Biochemist: An aspartate, one residue short of the C terminus, stands out at this site on Brassica profilin. What binds around it?

The profilin target: MSWQSYVDDHLMCDVEGNHLTAAAILGQDGSVWAQSAAFPQLKTEEINGITKDFEEPGFLAPTGLFLGGAKYMVIQGEPGAVIRGKKGPGGVTIKKTTQALVIGIYEEPMTGGQCNLVVERLGDYLIESDL

The starting nanobody, numbered sequentially rather than by an antibody scheme: QVQLVESGGGLVQAGGSLRLSCTASGRTDSLNTTAWFRQAPGKERDRVSAIILEDDLTWYHDSVKGRFTISRDNAKNTVYLQMNSLKPEDTAVYYCAAREKSTGGRSRLYEYWGQGTQVTVSS

Predicted starting complex, target first:
């Protein structure tokens, strides 16, 4: 199994009739281990903001979460573990693991709960394997 | 109980190659992850590569990515580390370690460790 297979088979999979719009697995330095075709290219400052918020929960809340220049309102996450963002009828879930960031971007008809389920399930699997 | 035995270390010139082996015995069916760590004198022990035994997903530290390849032979209960393009900075004692799968979205420590095998890369 490759990292790309995890994106294709475990993130971009069917979730109750819906699919993520885009997904990726990144190293915590922002290097791309695998990504879906539509996943935006992240800027260095965007990655730095994400890692800073995991280190200091709440860092992004006043300014927003940015992915490829798109702004998401930060909503209730799990400090140090999960960042969640909302943008209109869509949003994003970012799960930190031991070695990686697992990211899923969704839009209607997928719900934020469905995005959280698939992203955090893979993230937990990686943590359970010390990755 | 699980026992791990490393082999394949030695002295090699820069640019050379070595293959380390880690053979597991005992109750190995519960293992989830096998990793290679290394420790140079005066340095902390660092994980250089890992493999998830369920699906052969591999991970590499950036310092070895593209030069080292982790693999396994399930029939022999053996995990390998192919080390190519070796540099003096790769000089260390290399340890094989293994762990069982944790639950509840939590990490756990590596429970089983080999004795280590010395790798020395001369310039």
């Amino acid at each position: 199994m490759s990292w790309q297979s995890y994106v294709d088979d475990h993130l971009m999979c069917d979730v109750e009739g819906n699919h993520l719009t885009a997904a990726a697995i990144l190293g915590q330095d922002g290097s791309v281990w695998a990504q879906s075709a539509a996943f935006p290219q992240l800027k260095t400052e965007e990655i730095n903001g994400i890692t800073k918020d995991f280190e200091e929960p709440g860092f992004l809340a006043p300014t927003g979460l940015f992915l490829g220049g798109a702004k998401y309102m930060v909503i209730q996450g799990e400090p140090g573990a999960v960042i969640r963002g909302k943008k209109g009828p869509g949003g994003v879930t970012i799960k930190k693991t031991t070695q990686a960031l697992v990211i899923g971007i969704y839009e209607e008809p997928m719900t934020g709960g469905q995005c959280n389920l698939v992203v955090e399930r893979l993230g937990d699997y990686l943590i359970e394997s010390d990755l | 109980q699980v026992q791990l035995v490393e082999s394949g270390g030695g002295l090699v010139q820069a640019g050379g190659s070595l293959r380390l082996s880690c053979t597991a015995s005992g109750r190995t069916d519960s293992l989830n992850t096998t990793a290679w760590f290394r420790q140079a004198p005066g340095k902390e022990r660092d994980r250089v590569s890992a493999i998830i035994l369920e699906d052969d997903l591999t991970w590499y530290h950036d310092s070895v990515k593209g030069r080292f390849t982790i693999s396994r032979d399930n029939a022999k209960n053996t995990v390998y580390l192919q080390m190519n393009s070796l540099k003096p900075e790769d000089t260390a004692v290399y340890y094989c370690a293994a762990r069982e799968k944790s639950t509840g979205g939590r990490s756990r420590l590596y429970e089983y460790w080999g004795q280590g095998t010395q790798v020395t890369v001369s310039s």

Structural biologist: Every structure and binding outcome here is a prediction from modeling, not a measurement. That aspartate, the target's Asp130, forms a salt bridge with the nanobody's framework Arg47. CDR3 lies along the target's Glu128 to Asp130, while CDR2 meets its N-terminal Met1, Trp3 and Tyr6, along with Tyr125 and Leu131.

Biochemist: Every substitution is in the nanobody, and each design is compared with the running best. What about asparagine in place of both Asp56 and Ser102?

Structural biologist: Predicted binding is weaker. Asp56 in CDR2 only grazes the target's Met1, while Ser102 in CDR3 hydrogen-bonds to its Glu128 backbone. Asparagine may fit that spot poorly, but the variant has no reliable pose, and either substitution could be responsible.

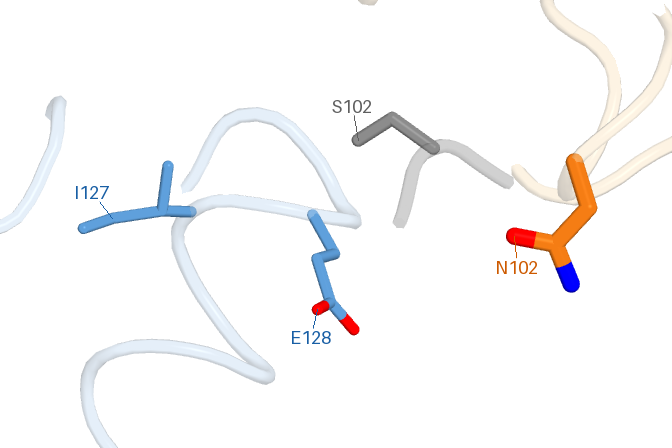
Asparagine in place of Ser102, laid onto the earlier pose near Ile127 and Glu128, with the old side chain gray, the new one orange and target residues blue. Dashes in these pictures mark polar contacts in a single prediction; the description keeps to bonds found in a majority of the models.

Biochemist: And tyrosine in place of Arg99?

Structural biologist: A large predicted loss. This CDR3 arginine hydrogen-bonds to the target's Glu128 backbone and rests against Ser129 and Asp130. The variant cannot be placed with confidence, but a rigid, neutral ring is presumably a poor replacement for a flexible cation beside this acidic stretch.

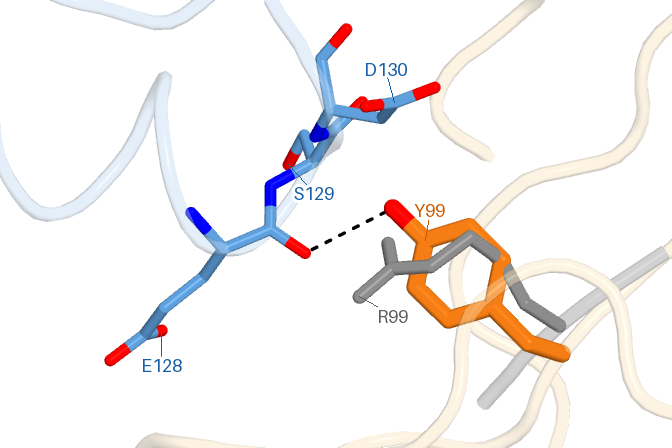
Tyrosine in place of Arg99, with the target's Glu128, Ser129 and Asp130.

Biochemist: In CDR2, leucine in place of Ile52 and aspartate in place of Thr58?

Structural biologist: The calculation disfavors the pair. Leucine keeps isoleucine's contacts with the target's Ser129 and Leu131 and adds Tyr125. Position 58 retains its backbone hydrogen bond to the target's Trp3. These contacts do not explain the loss.

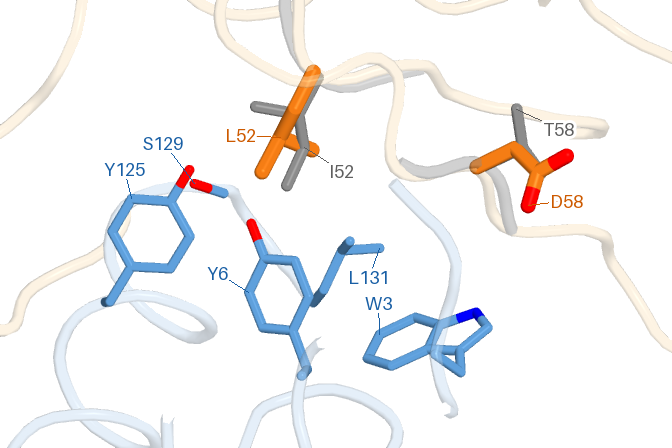
Leucine in place of Ile52 and aspartate in place of Thr58, with the target's Trp3, Tyr6, Tyr125, Ser129 and Leu131.

Biochemist: Asparagine in place of Trp59, with leucine in place of Ser107?

Structural biologist: Predicted binding is much weaker. Trp59 in CDR2 covers the target's Trp33, Gln99 and Leu131, and Ser107 in CDR3 hydrogen-bonds to its Asp130. Asparagine lacks the broad ring and leucine lacks the hydroxyl, so either could matter. No dependable pose emerges.

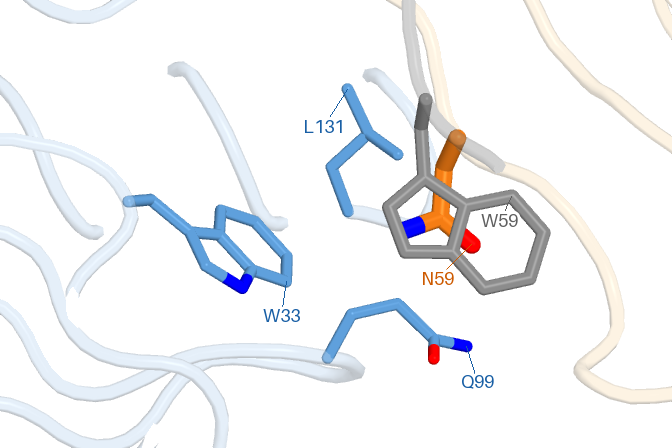
Asparagine in place of Trp59, with the target's Trp33, Gln99 and Leu131.

Biochemist: How about phenylalanine in place of Asp55 and isoleucine in place of Thr103?

Structural biologist: Together they are predicted to be very damaging. Asp55 in CDR2 lies against the target's Met1, bonding backbone to backbone, and hydrogen-bonds to Tyr6 and Tyr125. Thr103 in CDR3 merely brushes the target's Glu128. Phenylalanine cannot reproduce the carboxylate's bonds, making it the likelier cause, though it is not tested alone and the pose is uncertain.

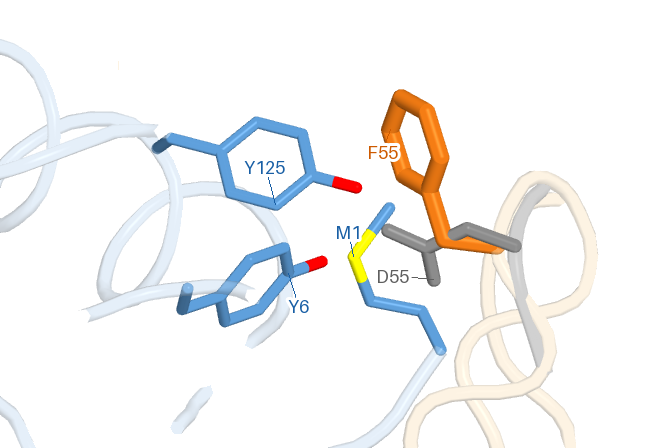
Phenylalanine in place of Asp55, laid onto the earlier pose beside the target's Met1, Tyr6 and Tyr125.

Biochemist: Lysine in place of Arg106?

Structural biologist: It is predicted to be tolerated, with essentially no change. Either side chain at this CDR3 position hardly reaches the target's Ile127 and Glu128, and the positive charge is preserved. The starting design remains the running best.

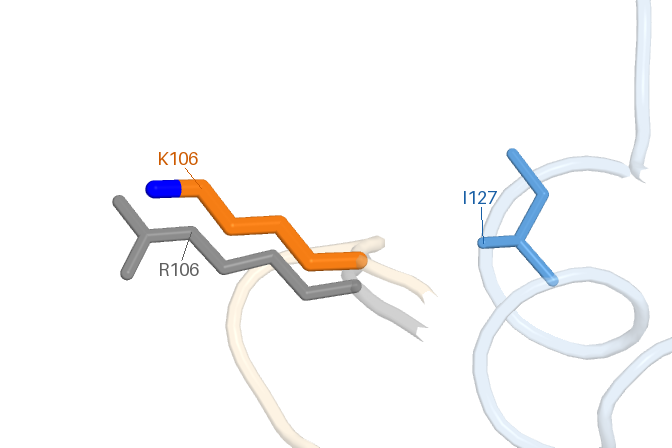
Lysine in place of Arg106, near the target's Ile127.

Biochemist: Glutamine in place of Thr33, plus tryptophan in place of Leu57?

Structural biologist: The predicted effect is strongly negative. Thr33 in CDR1 only skims the target's Ser129, whereas Leu57 in CDR2 nestles against its Ser2, Trp3 and Tyr6. Both replacements are larger, so crowding is plausible, but there is no trustworthy pose to show it.

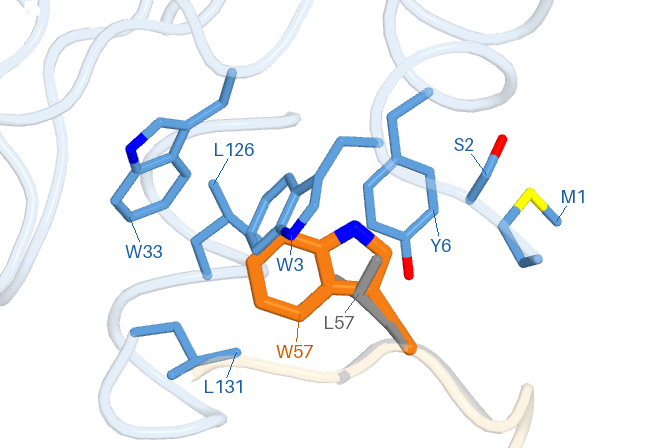
Tryptophan in place of Leu57, laid onto the earlier pose among the target's Met1, Ser2, Trp3, Tyr6, Trp33, Leu126 and Leu131.

Biochemist: Methionine in place of Gly104, together with lysine in place of Arg106?

Structural biologist: That gives a predicted loss. Since the lysine alone is neutral, suspicion falls on methionine. Position 104 makes only glancing contact with the target's Glu128 before and after, so contacts offer no explanation. Perhaps CDR3 needs glycine's backbone freedom.

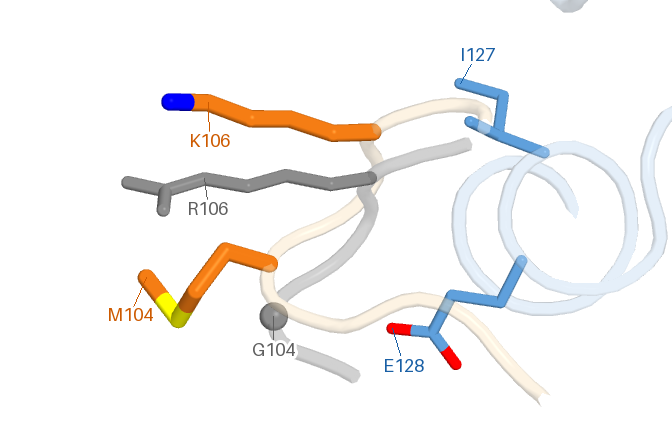
Methionine in place of Gly104 and lysine in place of Arg106, with the target's Ile127 and Glu128.

Biochemist: Proline in place of Thr33 and threonine in place of Tyr110?

Structural biologist: This design is strongly disfavored by the calculation. Thr33 and CDR3's Tyr110 only lightly touch the target's Ser129 and Asp130, respectively, and the variant's pose is unresolved. Proline's rigidity or the missing ring might disturb the loops, but the contacts cannot say.

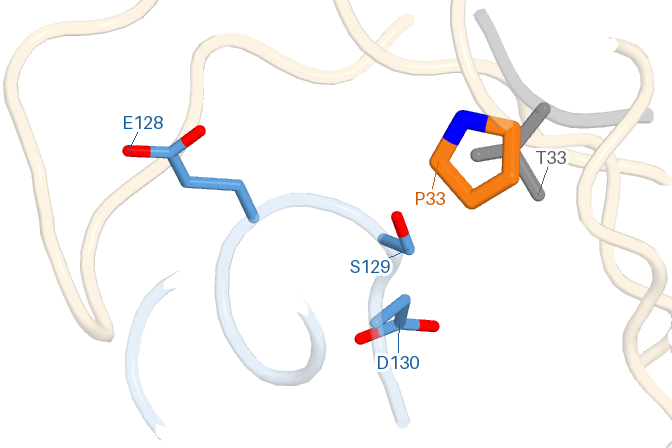
Proline in place of Thr33, with the target's Glu128, Ser129 and Asp130.

Biochemist: Arginine in place of Asn32, with glycine in place of Ser102?

Structural biologist: Predicted binding is much stronger, and this becomes the running best. Asn32 in CDR1 hydrogen-bonds to the target's Ser129. The longer arginine instead lies along Tyr125, Glu128 and Ser129 and forms a salt bridge with Glu128. Gly102 bonds to that glutamate through its own backbone, although Gly105 loses its bond there. The nanobody's Ile52 and Glu54 also gain contact with the target's Tyr125. Charge complementarity is an attractive explanation, but neither substitution is tested separately.

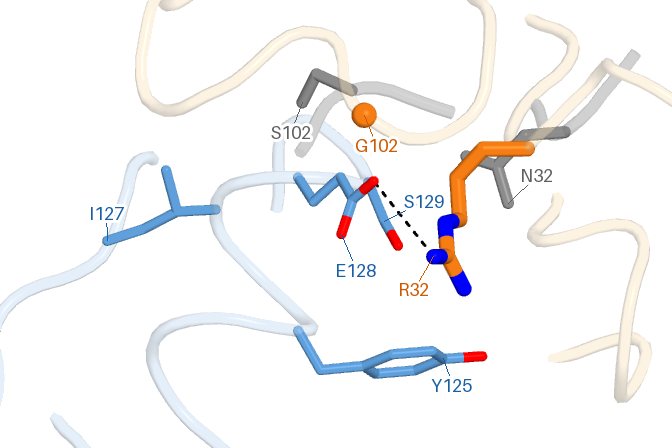
Arginine in place of Asn32 and glycine in place of Ser102, with the target's Tyr125, Ile127, Glu128 and Ser129.

Biochemist: From there, proline in place of Arg108?

Structural biologist: It is predicted to be damaging. In the running best, this CDR3 residue hydrogen-bonds through its backbone to the target's Asp130. Proline has no amide hydrogen to donate, which probably explains why it loses steady contact. The nanobody's Glu54 and Ser107 also lose their hydrogen bonds to the target.

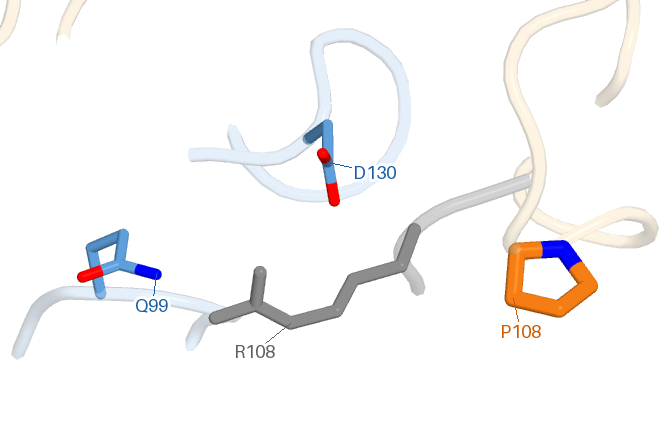
Proline in place of Arg108, with the target's Gln99 and Asp130.

Biochemist: And glycine in place of Arg108?

Structural biologist: A predicted gain, making this the running best. Glycine preserves the backbone bond to the target's Asp130, even though Ser107's bond drops out again. Taken with proline, this suggests the position needs its backbone amide rather than its side chain. No new contact accounts for the gain, though flexibility may help.

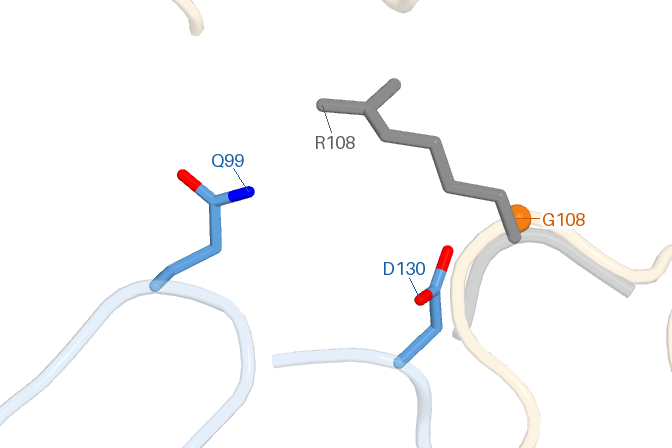
Glycine in place of Arg108, with the target's Gln99 and Asp130.

Biochemist: Phenylalanine in place of Leu57 and asparagine in place of Tyr110?

Structural biologist: The predicted loss is large. Tyr110 by now rests on the target's Asp130 and hydrogen-bonds to it, while asparagine makes no lasting contact. Phenylalanine adds the target's Met1 and Leu131 to leucine's contacts, but the backbone bonds from Asp55 to Met1 and Thr58 to Trp3 disappear. The ring may wedge CDR2 away from the target, although either substitution could drive the loss.

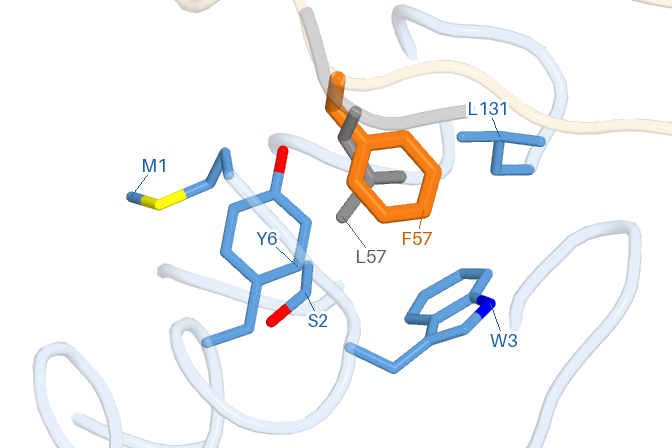
Phenylalanine in place of Leu57, with the target's Met1, Ser2, Trp3, Tyr6 and Leu131.

Biochemist: Glutamine in place of Glu54, with glutamate in place of Tyr110?

Structural biologist: The calculation strongly disfavors them. Gln54 in CDR2 loses glutamate's hydrogen bond to the target's Tyr125, and Glu110 loses tyrosine's hold on Asp130. The nanobody's Glu111 now sits near that aspartate, and Asp55, Arg99 and Gly108 each give up a hydrogen bond. Arg99 gains a salt bridge to Asp130, but extra negative charge probably suits this region poorly. The blame cannot be divided.

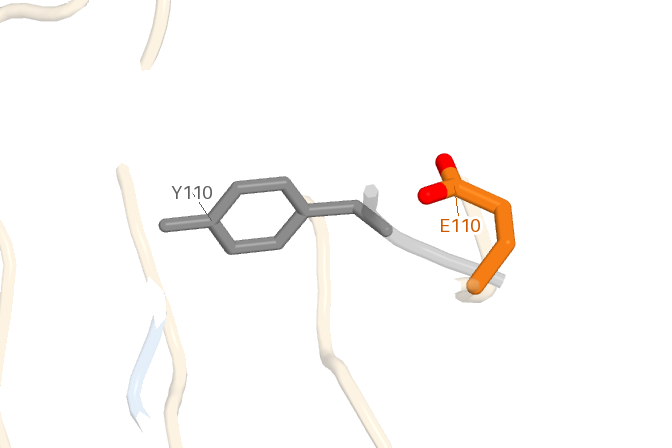
Glutamate in place of Tyr110, with the old binder laid onto the new pose and no target residue close enough to draw.

Biochemist: Serine in place of Leu57?

Structural biologist: Predicted binding is weaker. Serine still touches the target's Trp3 and hydrogen-bonds to Tyr6, but gives up leucine's packing against Ser2 and Tyr6. The nanobody's Asp55 loses its bond to Tyr125, while Trp59 gains one to Gln99. The new polar contacts apparently do not make up for the lost nonpolar surface.

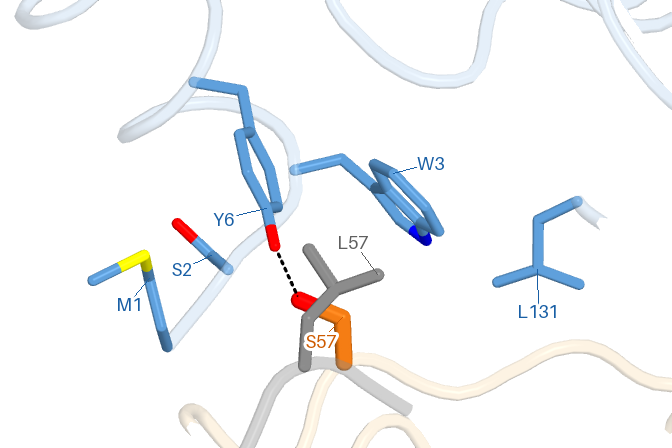
Serine in place of Leu57, with the target's Met1, Ser2, Trp3, Tyr6 and Leu131.

Biochemist: Valine in place of Leu57, and tryptophan in place of Tyr110?

Structural biologist: The pair is predicted to be advantageous and becomes the running best. Valine keeps leucine's contacts and adds the target's Met1. Tryptophan, like tyrosine, offers both a ring and a hydrogen-bond donor to Asp130. The nanobody's Thr33 and Arg99 also settle against the target's Ser129. Both substitutions seem to preserve useful chemistry, and neither can take sole credit.

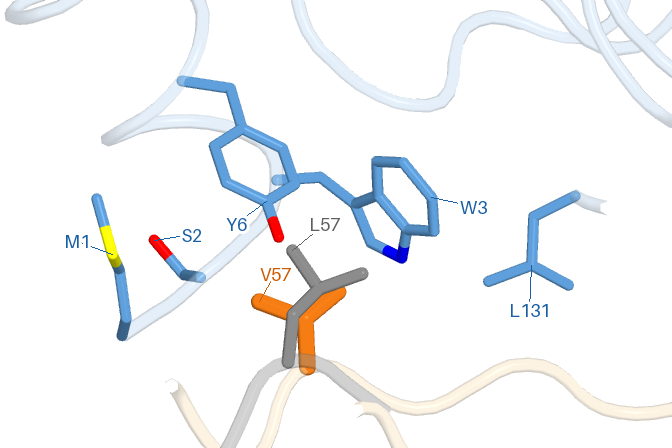
Valine in place of Leu57, with the target's Met1, Ser2, Trp3, Tyr6 and Leu131.

Biochemist: Which design is best overall?

Structural biologist: That one, carrying Arg32, Val57, Gly102, Gly108 and Trp110. Its modeled interface is confident, and predicted binding is much stronger than at the start.

Its sequence: QVQLVESGGGLVQAGGSLRLSCTASGRTDSLRTTAWFRQAPGKERDRVSAIILEDDVTWYHDSVKGRFTISRDNAKNTVYLQMNSLKPEDTAVYYCAAREKGTGGRSGLWEYWGQGTQVTVSS

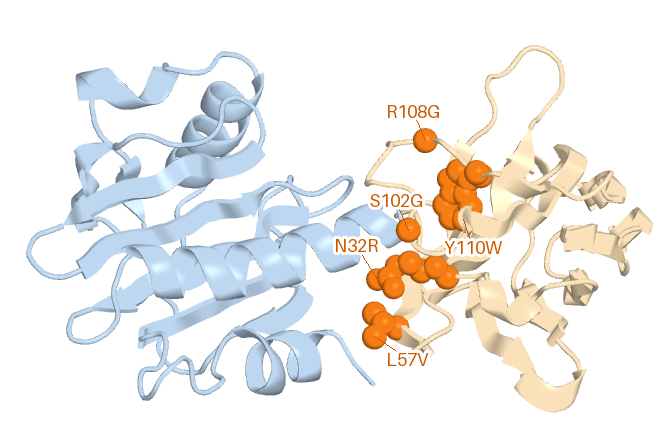
The whole final complex, with the target pale blue, the nanobody pale orange and side chains that differ from the start as orange spheres.

Biochemist: So what does this target want from a binder?

Structural biologist: The predictions favor cations and hydrogen-bond donors around its acidic C terminus. The target's Asp130 is held by the nanobody's Arg47, Arg99, Ser107, the Gly108 backbone and a donor-bearing aromatic at 110. Its Glu128 takes backbone bonds from the glycine-rich CDR3 and contact from Arg32, although that salt bridge is absent in the final model.

In CDR2, they favor keeping Glu54 and Asp55 as acceptors for the target's tyrosines, Ile52 and Trp59 against its Leu131, and a medium-sized aliphatic residue at 57 beside its Trp3 and Tyr6.

They argue against tyrosine at 99, proline at 108, serine at 57 and probably methionine at 104. On the less certain evidence of paired substitutions, they also disfavor aromatic rings at 55 or 57, and small polar or acidic residues at 110.